The surface that the binder covered on its target, the ribonuclease P protein component from Flaviflexus, spanned helices, strands and the loops between them. It held a patch of nonpolar side chains among many arginines and a lysine.

The target sequence was: MLPAHNRMRTSGDFRATIRGGVRGRAHSLMVHLCSPDRAGTADQDSALVGFVVPKTVGNAIKRNRVRRQLRHLMRDRLDRLHPGESLVIRVFPDAAGLTADALARDLDRAWSNATGLSR

The binder was a helical miniprotein of 94 residues, which started as: SEEEREELEDMRLAVYIDLMEAMEKVYKGSLSEAEKDEIMDAMEAGIEEVSAEVGARGSEKEHARRVARKVLKKYGGDPRVRKVAEELLRDAQQ

In silico complex, binder last:
Amino acid sequence: MLPAHNRMRTSGDFRATIRGGVRGRAHSLMVHLCSPDRAGTADQDSALVGFVVPKTVGNAIKRNRVRRQLRHLMRDRLDRLHPGESLVIRVFPDAAGLTADALARDLDRAWSNATGLSR
Amino acid sequence: SEEEREELEDMRLAVYIDLMEAMEKVYKGSLSEAEKDEIMDAMEAGIEEVSAEVGARGSEKEHARRVARKVLKKYGGDPRVRKVAEELLRDAQQ
Repeated sequence: MLPAHNRMRTSGDFRATIRGGVRGRAHSLMVHLCSPDRAGTADQDSALVGFVVPKTVGNAIKRNRVRRQLRHLMRDRLDRLHPGESLVIRVFPDAAGLTADALARDLDRAWSNATGLSR
Repeated sequence: SEEEREELEDMRLAVYIDLMEAMEKVYKGSLSEAEKDEIMDAMEAGIEEVSAEVGARGSEKEHARRVARKVLKKYGGDPRVRKVAEELLRDAQQ
């Protein structure tokens, strides 16, 4: 699973990442990627990853499944983040029915759109 | 329009984060995931209802106040919900 020191836990960090970050959108999710300077996290040794999985995605079983899938995907992608960077993944209802591979493709597409690399 | 849809989603997200802050203040991280889910059921219902009533109009603070009042009226019988909604309302009145 995602290591505890990479888990975003405070509302302040979520707000800073969403307001200060660049956005990338895919069908089932959006990412917000924020540099250490804009997130106020320049002093942190590790990157932070947060997930927003609203009730519109489904019941608790479906939401927990999506959270687990995203934690697995992000564990394998932590090396793409620099120390002090923060990433928030906001999930849309369309994610509930996706395979892990489809969710991974959307995550990578949204991330590429946020950084401009998929152009 | 696509622009209006994005504004509405942004407002919903802003209020969602305000709710996380309110829960954090009231419970200081003591809630289990199940307890958080139970409280958030009522709060997100309030977000959806306010979104349907006013769309993205108004400020984030105005939306948070509307959500808090809606939740208090319909779901304030649960003291956990009431405490979080009251904190949200207090924060949004600043």

Every structure and effect described here came from a computer model's assessment of the interface, not from measurement.

At the start, helix 1 of the binder made most of the contacts. Its L13, Y16, I17 and M20 lay over the target patch formed by F14, I18 and V52. Around them, binder D10, D18 and E21 paired with target arginines, while binder E9 and E24 made hydrogen bonds. Helix 2 contributed E44, and helix 3 contributed E60. Each round tested one or two binder swaps against the parent sequence, meaning the best design up to that point.

Round 1 tested E44F in helix 2, which was predicted to be deleterious. The glutamate had rested against target P54 and K55 and formed a hydrogen bond to the K55 backbone. With phenylalanine there, the binder could not be placed reliably on the target. An aromatic ring has no oxygen to accept that hydrogen bond, which may explain the loss. The parent kept E44.

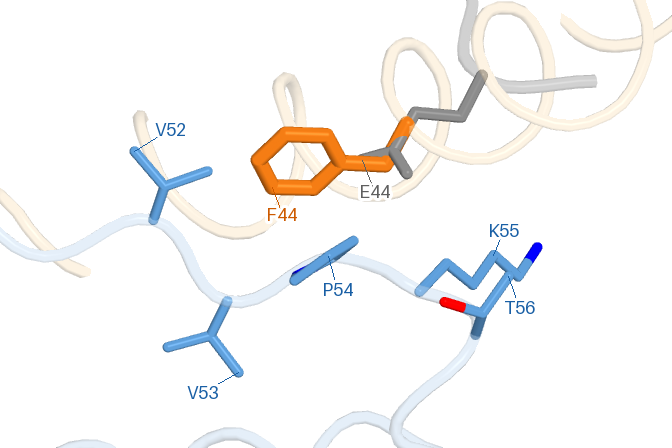
E44F beside target V52, V53, P54, K55 and T56, with the old side chain in gray, the new one in orange and target residues in blue. Each close-up shows one of several predicted models, with close polar atoms joined by dashes; the description keeps to bonds found in a majority of the models.

Round 2 combined E6Q and E21D in helix 1, and predicted affinity fell. Binder E6 had only grazed target R25, whereas E21 had formed a salt bridge with target R15. The variant gave no dependable complex to inspect. One swap removed a charge and the other shortened an acidic side chain by a carbon, but their effects could not be separated, and both were dropped.

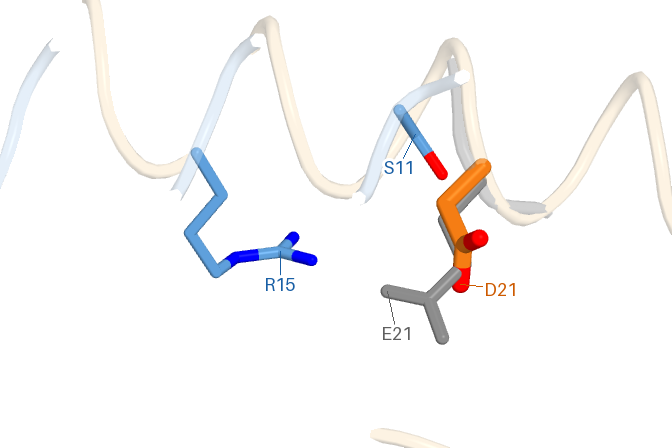
E21D overlaid on the parent's pose, near target S11 and R15.

In round 3, D37W in helix 2 was predicted to impair binding. The aspartate had made only glancing contact with target R67, and the tryptophan variant had no well-defined binding position. A large, uncharged ring may have suited this basic region less than a small acid did, although so slight an original contact offered little explanation. D37 stayed.

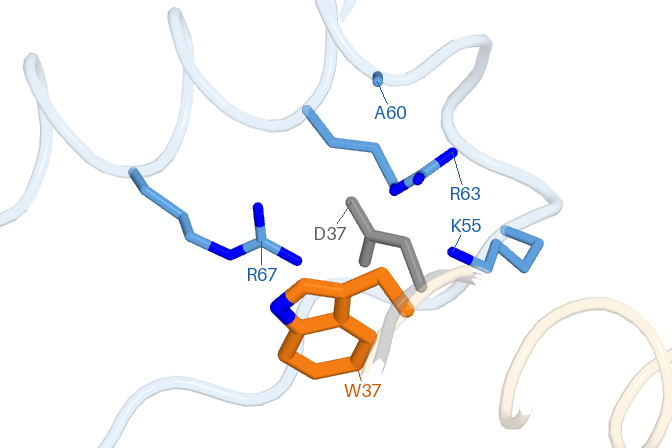
D37W superimposed on the parent's pose, with target K55, A60, R63 and R67.

Round 4 brought L13Q in helix 1, a predicted loss. Leucine had nestled against target I18, V52 and R90, and after the swap the arrangement of the two proteins became uncertain. Glutamine is similar in size, but its amide needs hydrogen bond partners, which isoleucine and valine side chains cannot supply. Burying a polar group there was probably costly, and the leucine was retained.

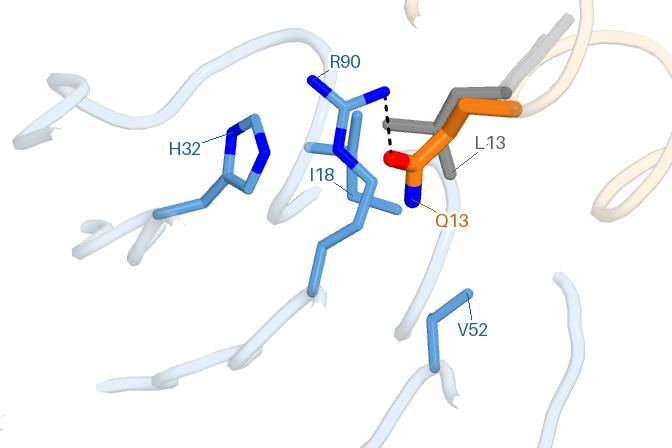
L13Q among target I18, H32, V52 and R90.

Round 5 tested E21K in helix 1, and the result was a large predicted gain. The glutamate had formed a salt bridge with target R15, while the lysine only brushed target S11 and R15. These contacts did not explain the result, since an attractive pair had been exchanged for a like charge. One possibility was that lysine eased repulsion among the binder's own acids, with D18 and E24 each a helical turn away. A salt bridge in a model therefore did not guarantee that the residue was the best choice. E21K entered the parent sequence.

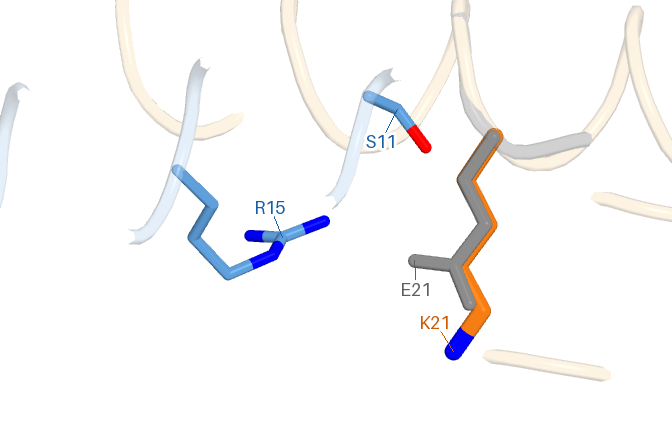
E21K next to target S11 and R15.

In round 6, L13V was expected to give a weaker binder. Where leucine had reached target I18, V52 and R90, valine reached only R90. Elsewhere, binder E6 gained a salt bridge with target R23, binder I17 gained contact with target S11, and binder R5 no longer sat near the like charge of target R25, but binder E44 lost contact with target P54. Together with L13Q, this suggested that position 13 needed both nonpolar character and enough length to reach the patch. The swap was discarded.

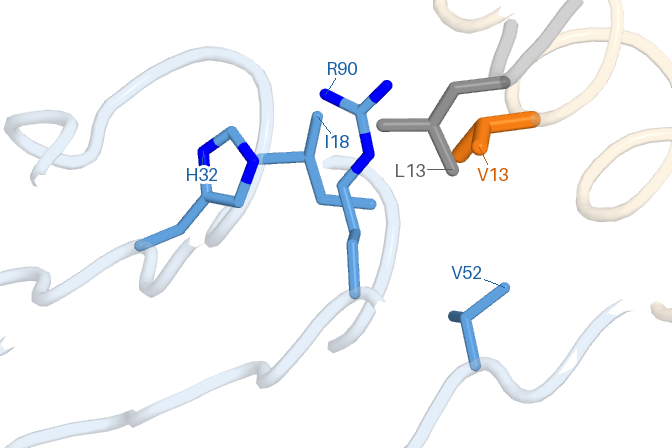
L13V with target I18, H32, V52 and R90.

Round 7 introduced E6Y near the start of helix 1, and it was predicted to be deleterious. The glutamate had scarcely met target R25, whereas the tyrosine lay against both R25 and F92 of the target. At the same time, binder E9 lost the salt bridge it had made with R25 in this parent. The ring may have competed for that arginine, offering packing that was worth less than the charge pair. E6 remained.

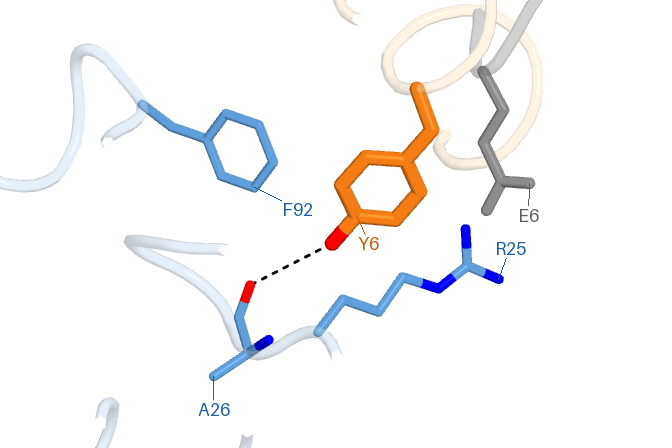
E6Y alongside target R25, A26 and F92.

Round 8 tested A45D in helix 2, and predicted affinity rose. Alanine had made no consistent contact with the target, but aspartate formed a salt bridge with target K55. Binder D37 also gained a salt bridge with target R67. The added acid seemed to put an unused position to work and to settle helix 2 against the basic surface. A45D was carried forward with E21K.

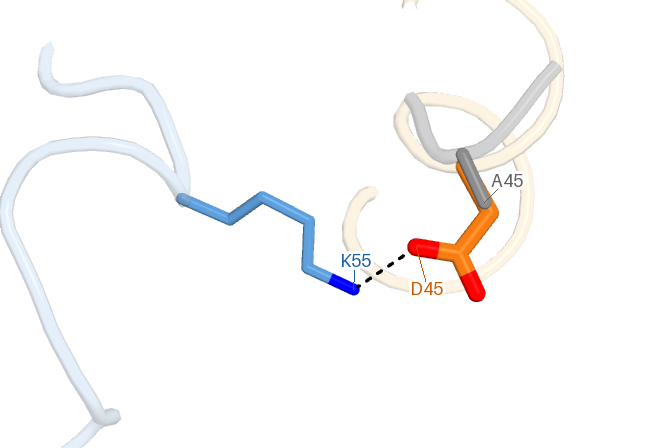
A45D and target K55.

In round 9, E60D in helix 3 was predicted to impair binding severely. In this parent, the glutamate had formed salt bridges with target R15 and R19, and the aspartate held no lasting contact at all. Because the charge was unchanged, reach was the likely cause: a side chain one methylene shorter apparently could not span the gap. The parent kept E60.

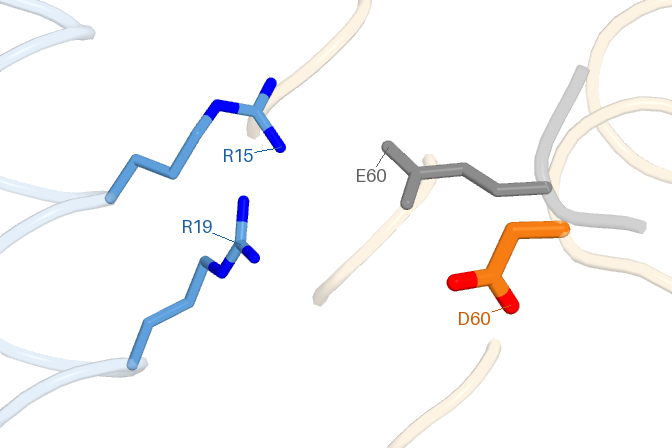
E60D with target R15 and R19.

Round 10 paired L19V in helix 1 with S51A in helix 2, and the pair was predicted to be beneficial. Neither position had steady contact with the target before or after, so the interface gave no explanation. Alanine favors helices more than serine does, and valine might have altered the binder's own packing, but neither swap could be credited individually. Both joined the parent sequence.

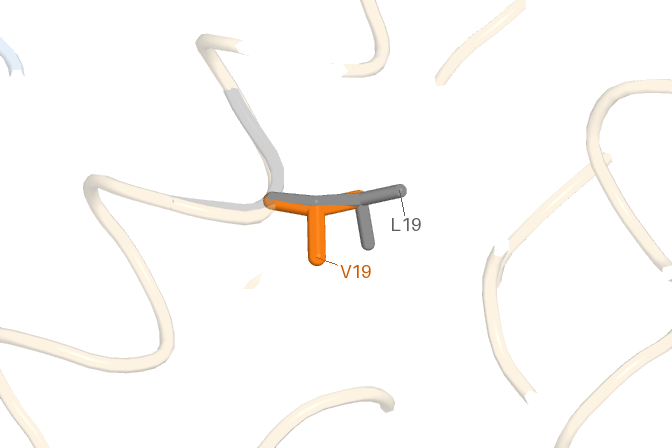
L19V, with no target residue close enough to be drawn.

Round 11 returned to position 44 with E44I, a large predicted loss. Glutamate had again been lying against target P54 and K55 and bonding to the K55 backbone, and the isoleucine variant yielded no trustworthy docking arrangement. Both an aromatic and an aliphatic replacement had now fared worse, which suggested that nonpolar contact could not substitute for the acid's charge and hydrogen bond. E44 was retained.

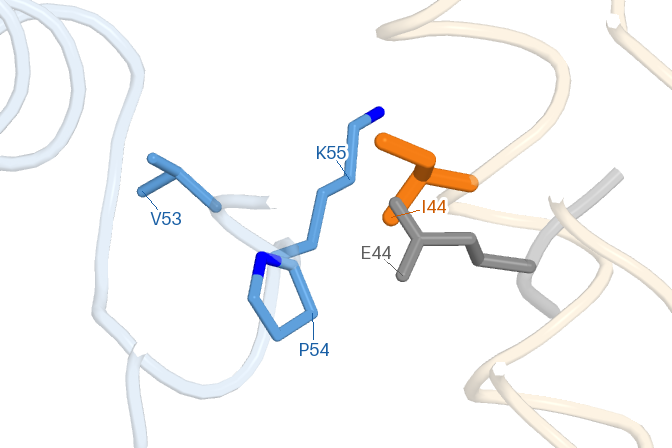
E44I beside target V53, P54 and K55.

Round 12 combined D37L and E48S in helix 2 and was predicted to be neutral. Binder D37 had formed salt bridges with target R63 and R67, while leucine simply leaned on R67. Binder E48 had rested on target T56, which serine hardly reached. Contact with the arginine's hydrocarbon stretch may have repaid some of the lost attraction, in a way that the bulkier tryptophan of round 3 could not, although the second swap left this uncertain. The parent was unchanged.

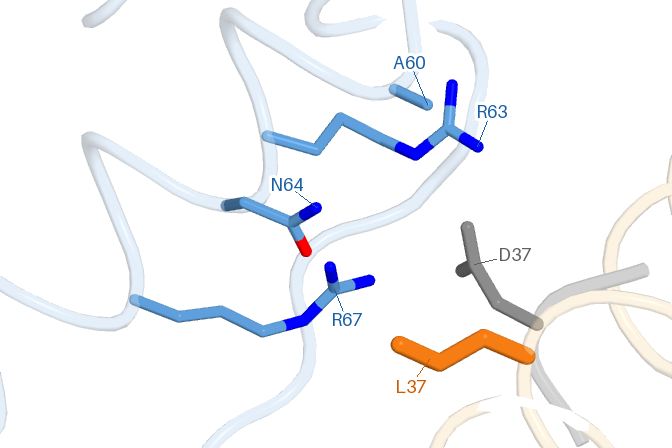
D37L near target A60, R63, N64 and R67.

In round 13, E9L and D18S in helix 1 left predicted affinity about the same. Binder position 9 gave up its salt bridge with target R25, kept its backbone hydrogen bond to target R90, and gained packing against R90 and F92. At position 18, a salt bridge with target R15 became a hydrogen bond, and the backbone of binder A14 also bonded to R15. The new contacts appeared to balance the old ones, and neither swap was adopted.

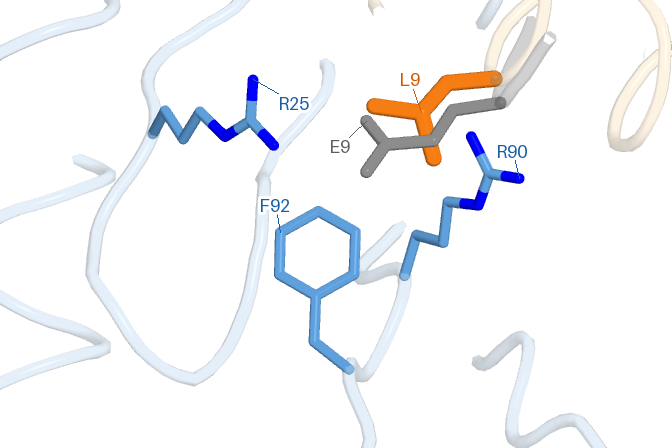
E9L with target R25, R90 and F92.

Round 14 tested D45L in helix 2, which was expected to give a much weaker binder. Leucine still touched target K55, but the aspartate's salt bridge was gone. Aspartate had now outperformed both alanine and leucine, so the value of this position probably lay in its negative charge more than in filling space. D45 stayed.

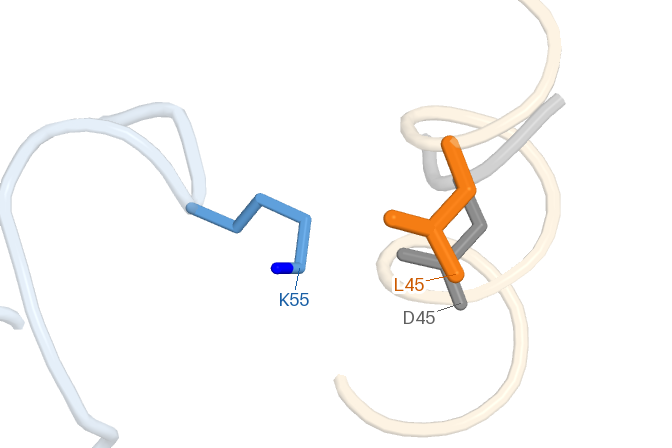
D45L beside target K55.

Round 15 placed G76P in a binder loop and V81I in helix 4, with a neutral predicted effect. Neither site engaged the target in either version. Proline restricts a backbone and isoleucine adds a little bulk, and the fold seemed to tolerate the combination away from the interface. The parent sequence stood.

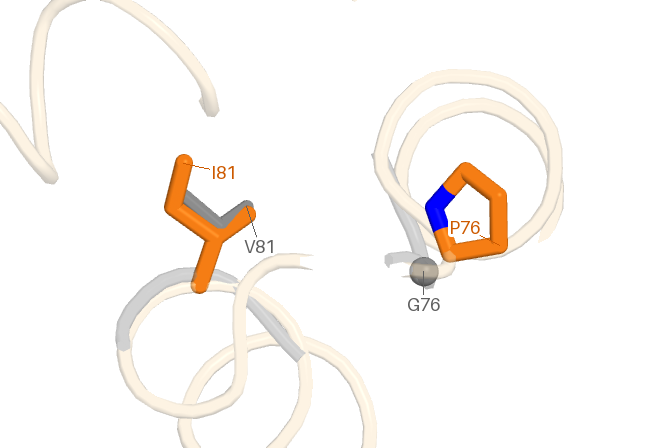
G76P and V81I, with no target residue near enough to be shown.

Round 16 joined I17Y in helix 1 to E48S in helix 2, and predicted affinity fell sharply. Binder I17 had fitted among target S11, F14, R15 and I18, and E48 had lain against target T56. No convincing complex emerged for the variant. Crowding by the larger tyrosine was a plausible cause, particularly as E48S had been part of a neutral pair in round 12, but neither swap was tested alone. Both were set aside.

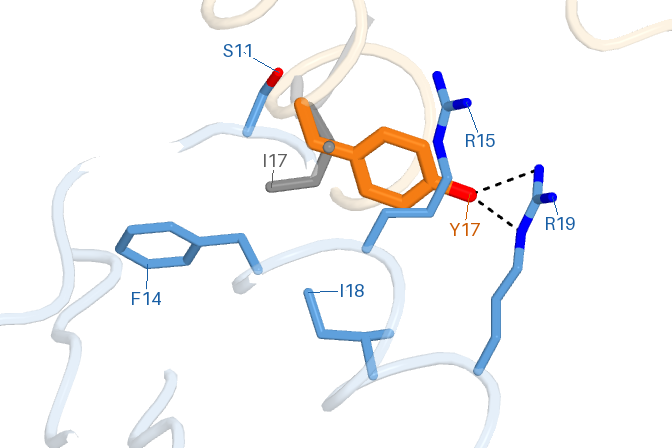
I17Y among target S11, F14, R15, I18 and R19.

In round 17, E24R in helix 1 was predicted to be strongly deleterious. The glutamate had sat against target T10 and S11, with hydrogen bonds to both the backbone and the side chain of S11. Arginine bonded instead to the backbone of target R9. Binder K21 gained contact with S11, while binder M20 lost it. A carboxylate can accept hydrogen bonds from a backbone amide and a hydroxyl, whereas arginine's side chain is a donor, so it probably could not reproduce the hold on S11. E24 was kept.

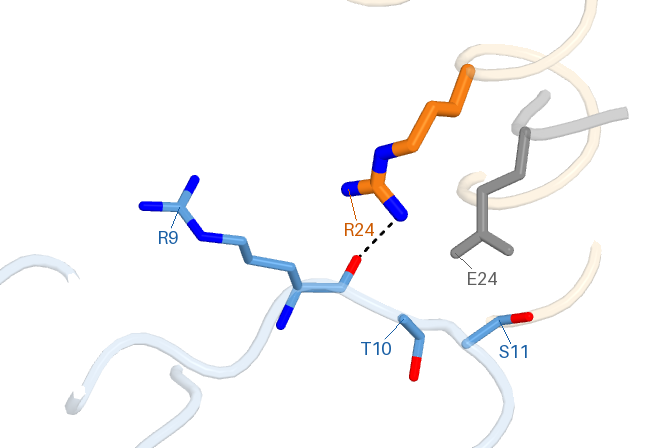
E24R next to target R9, T10 and S11.

Round 18 combined K21R and E24L, giving a large predicted loss. Binder K21 had only skimmed target S11 and R15, while E24 had supplied the hydrogen bonds to S11. The variant's placement was too uncertain for new contacts to be read. Leucine's side chain cannot make those bonds, so the result agreed with round 17, though a contribution from K21R could not be excluded. Neither swap was carried forward.

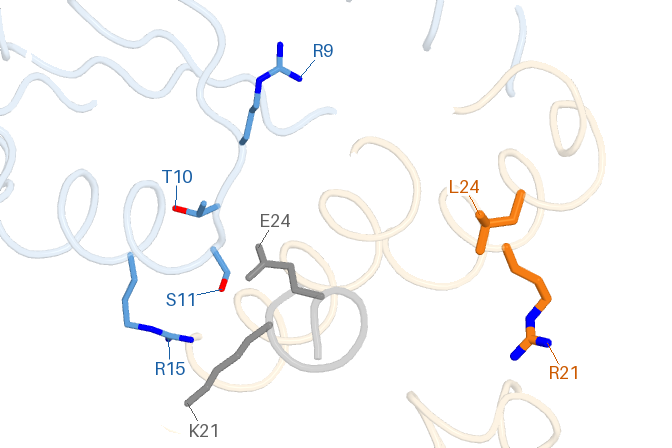
E24L and K21R laid onto the parent's pose, with target R9, T10, S11 and R15.

Round 19 tested E9L alone, and it was predicted to impair binding. Leucine preserved the backbone hydrogen bond to target R90 and lay against that residue, but the salt bridge with target R25 was lost, and the contact with target F92 seen in round 13 was absent. As both rounds shared a parent, the comparison suggested that D18S had compensated for a cost at position 9. The parent kept E9.

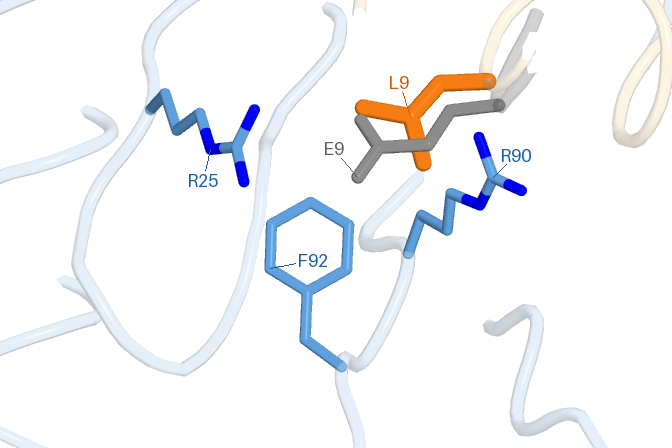
E9L near target R25, R90 and F92.

The best design overall was the parent sequence established in round 10. It carried L19V, E21K, A45D and S51A, and it was expected to be a much stronger binder than the starting design, with a confidently modelled interface.

Its sequence was: SEEEREELEDMRLAVYIDVMKAMEKVYKGSLSEAEKDEIMDAMEDGIEEVAAEVGARGSEKEHARRVARKVLKKYGGDPRVRKVAEELLRDAQQ

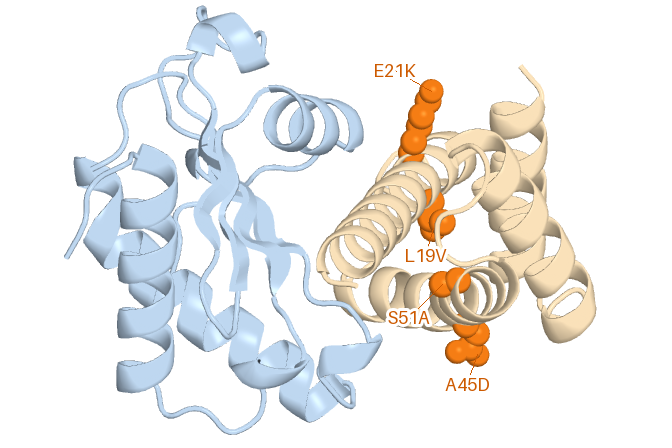
The whole final complex, with the target in pale blue, the binder in pale orange and the side chains that differ from the start as orange spheres.

Taken together, the predictions favored a nonpolar stripe on binder helix 1, made of L13, Y16, I17 and M20, over target F14, I18 and V52. Position 13 did best with the length and nonpolar character of leucine, and position 17 appeared to have little room for a large ring. The roles of Y16 and M20 rested on modelled contacts alone.

Around that stripe, the predictions favored well-placed acids on the binder: E24 and E44 for hydrogen bonds to target S11 and the K55 backbone, D45 for the charge of K55, E9 for R25, and the full reach of E60 for R15 and, in some models, R19. Binder D10 and D41 added salt bridges that were never tested, while D18, D37 and E48 could be replaced within particular pairs of swaps. More negative charge was not always preferred, since lysine did far better than glutamate at position 21. The changes to avoid, by these predictions, were shortening the side chain at 13 or 60, putting a polar group at 13, placing bulky aromatics at 6 or 37, and giving up the acids at 9, 24, 44 or 45.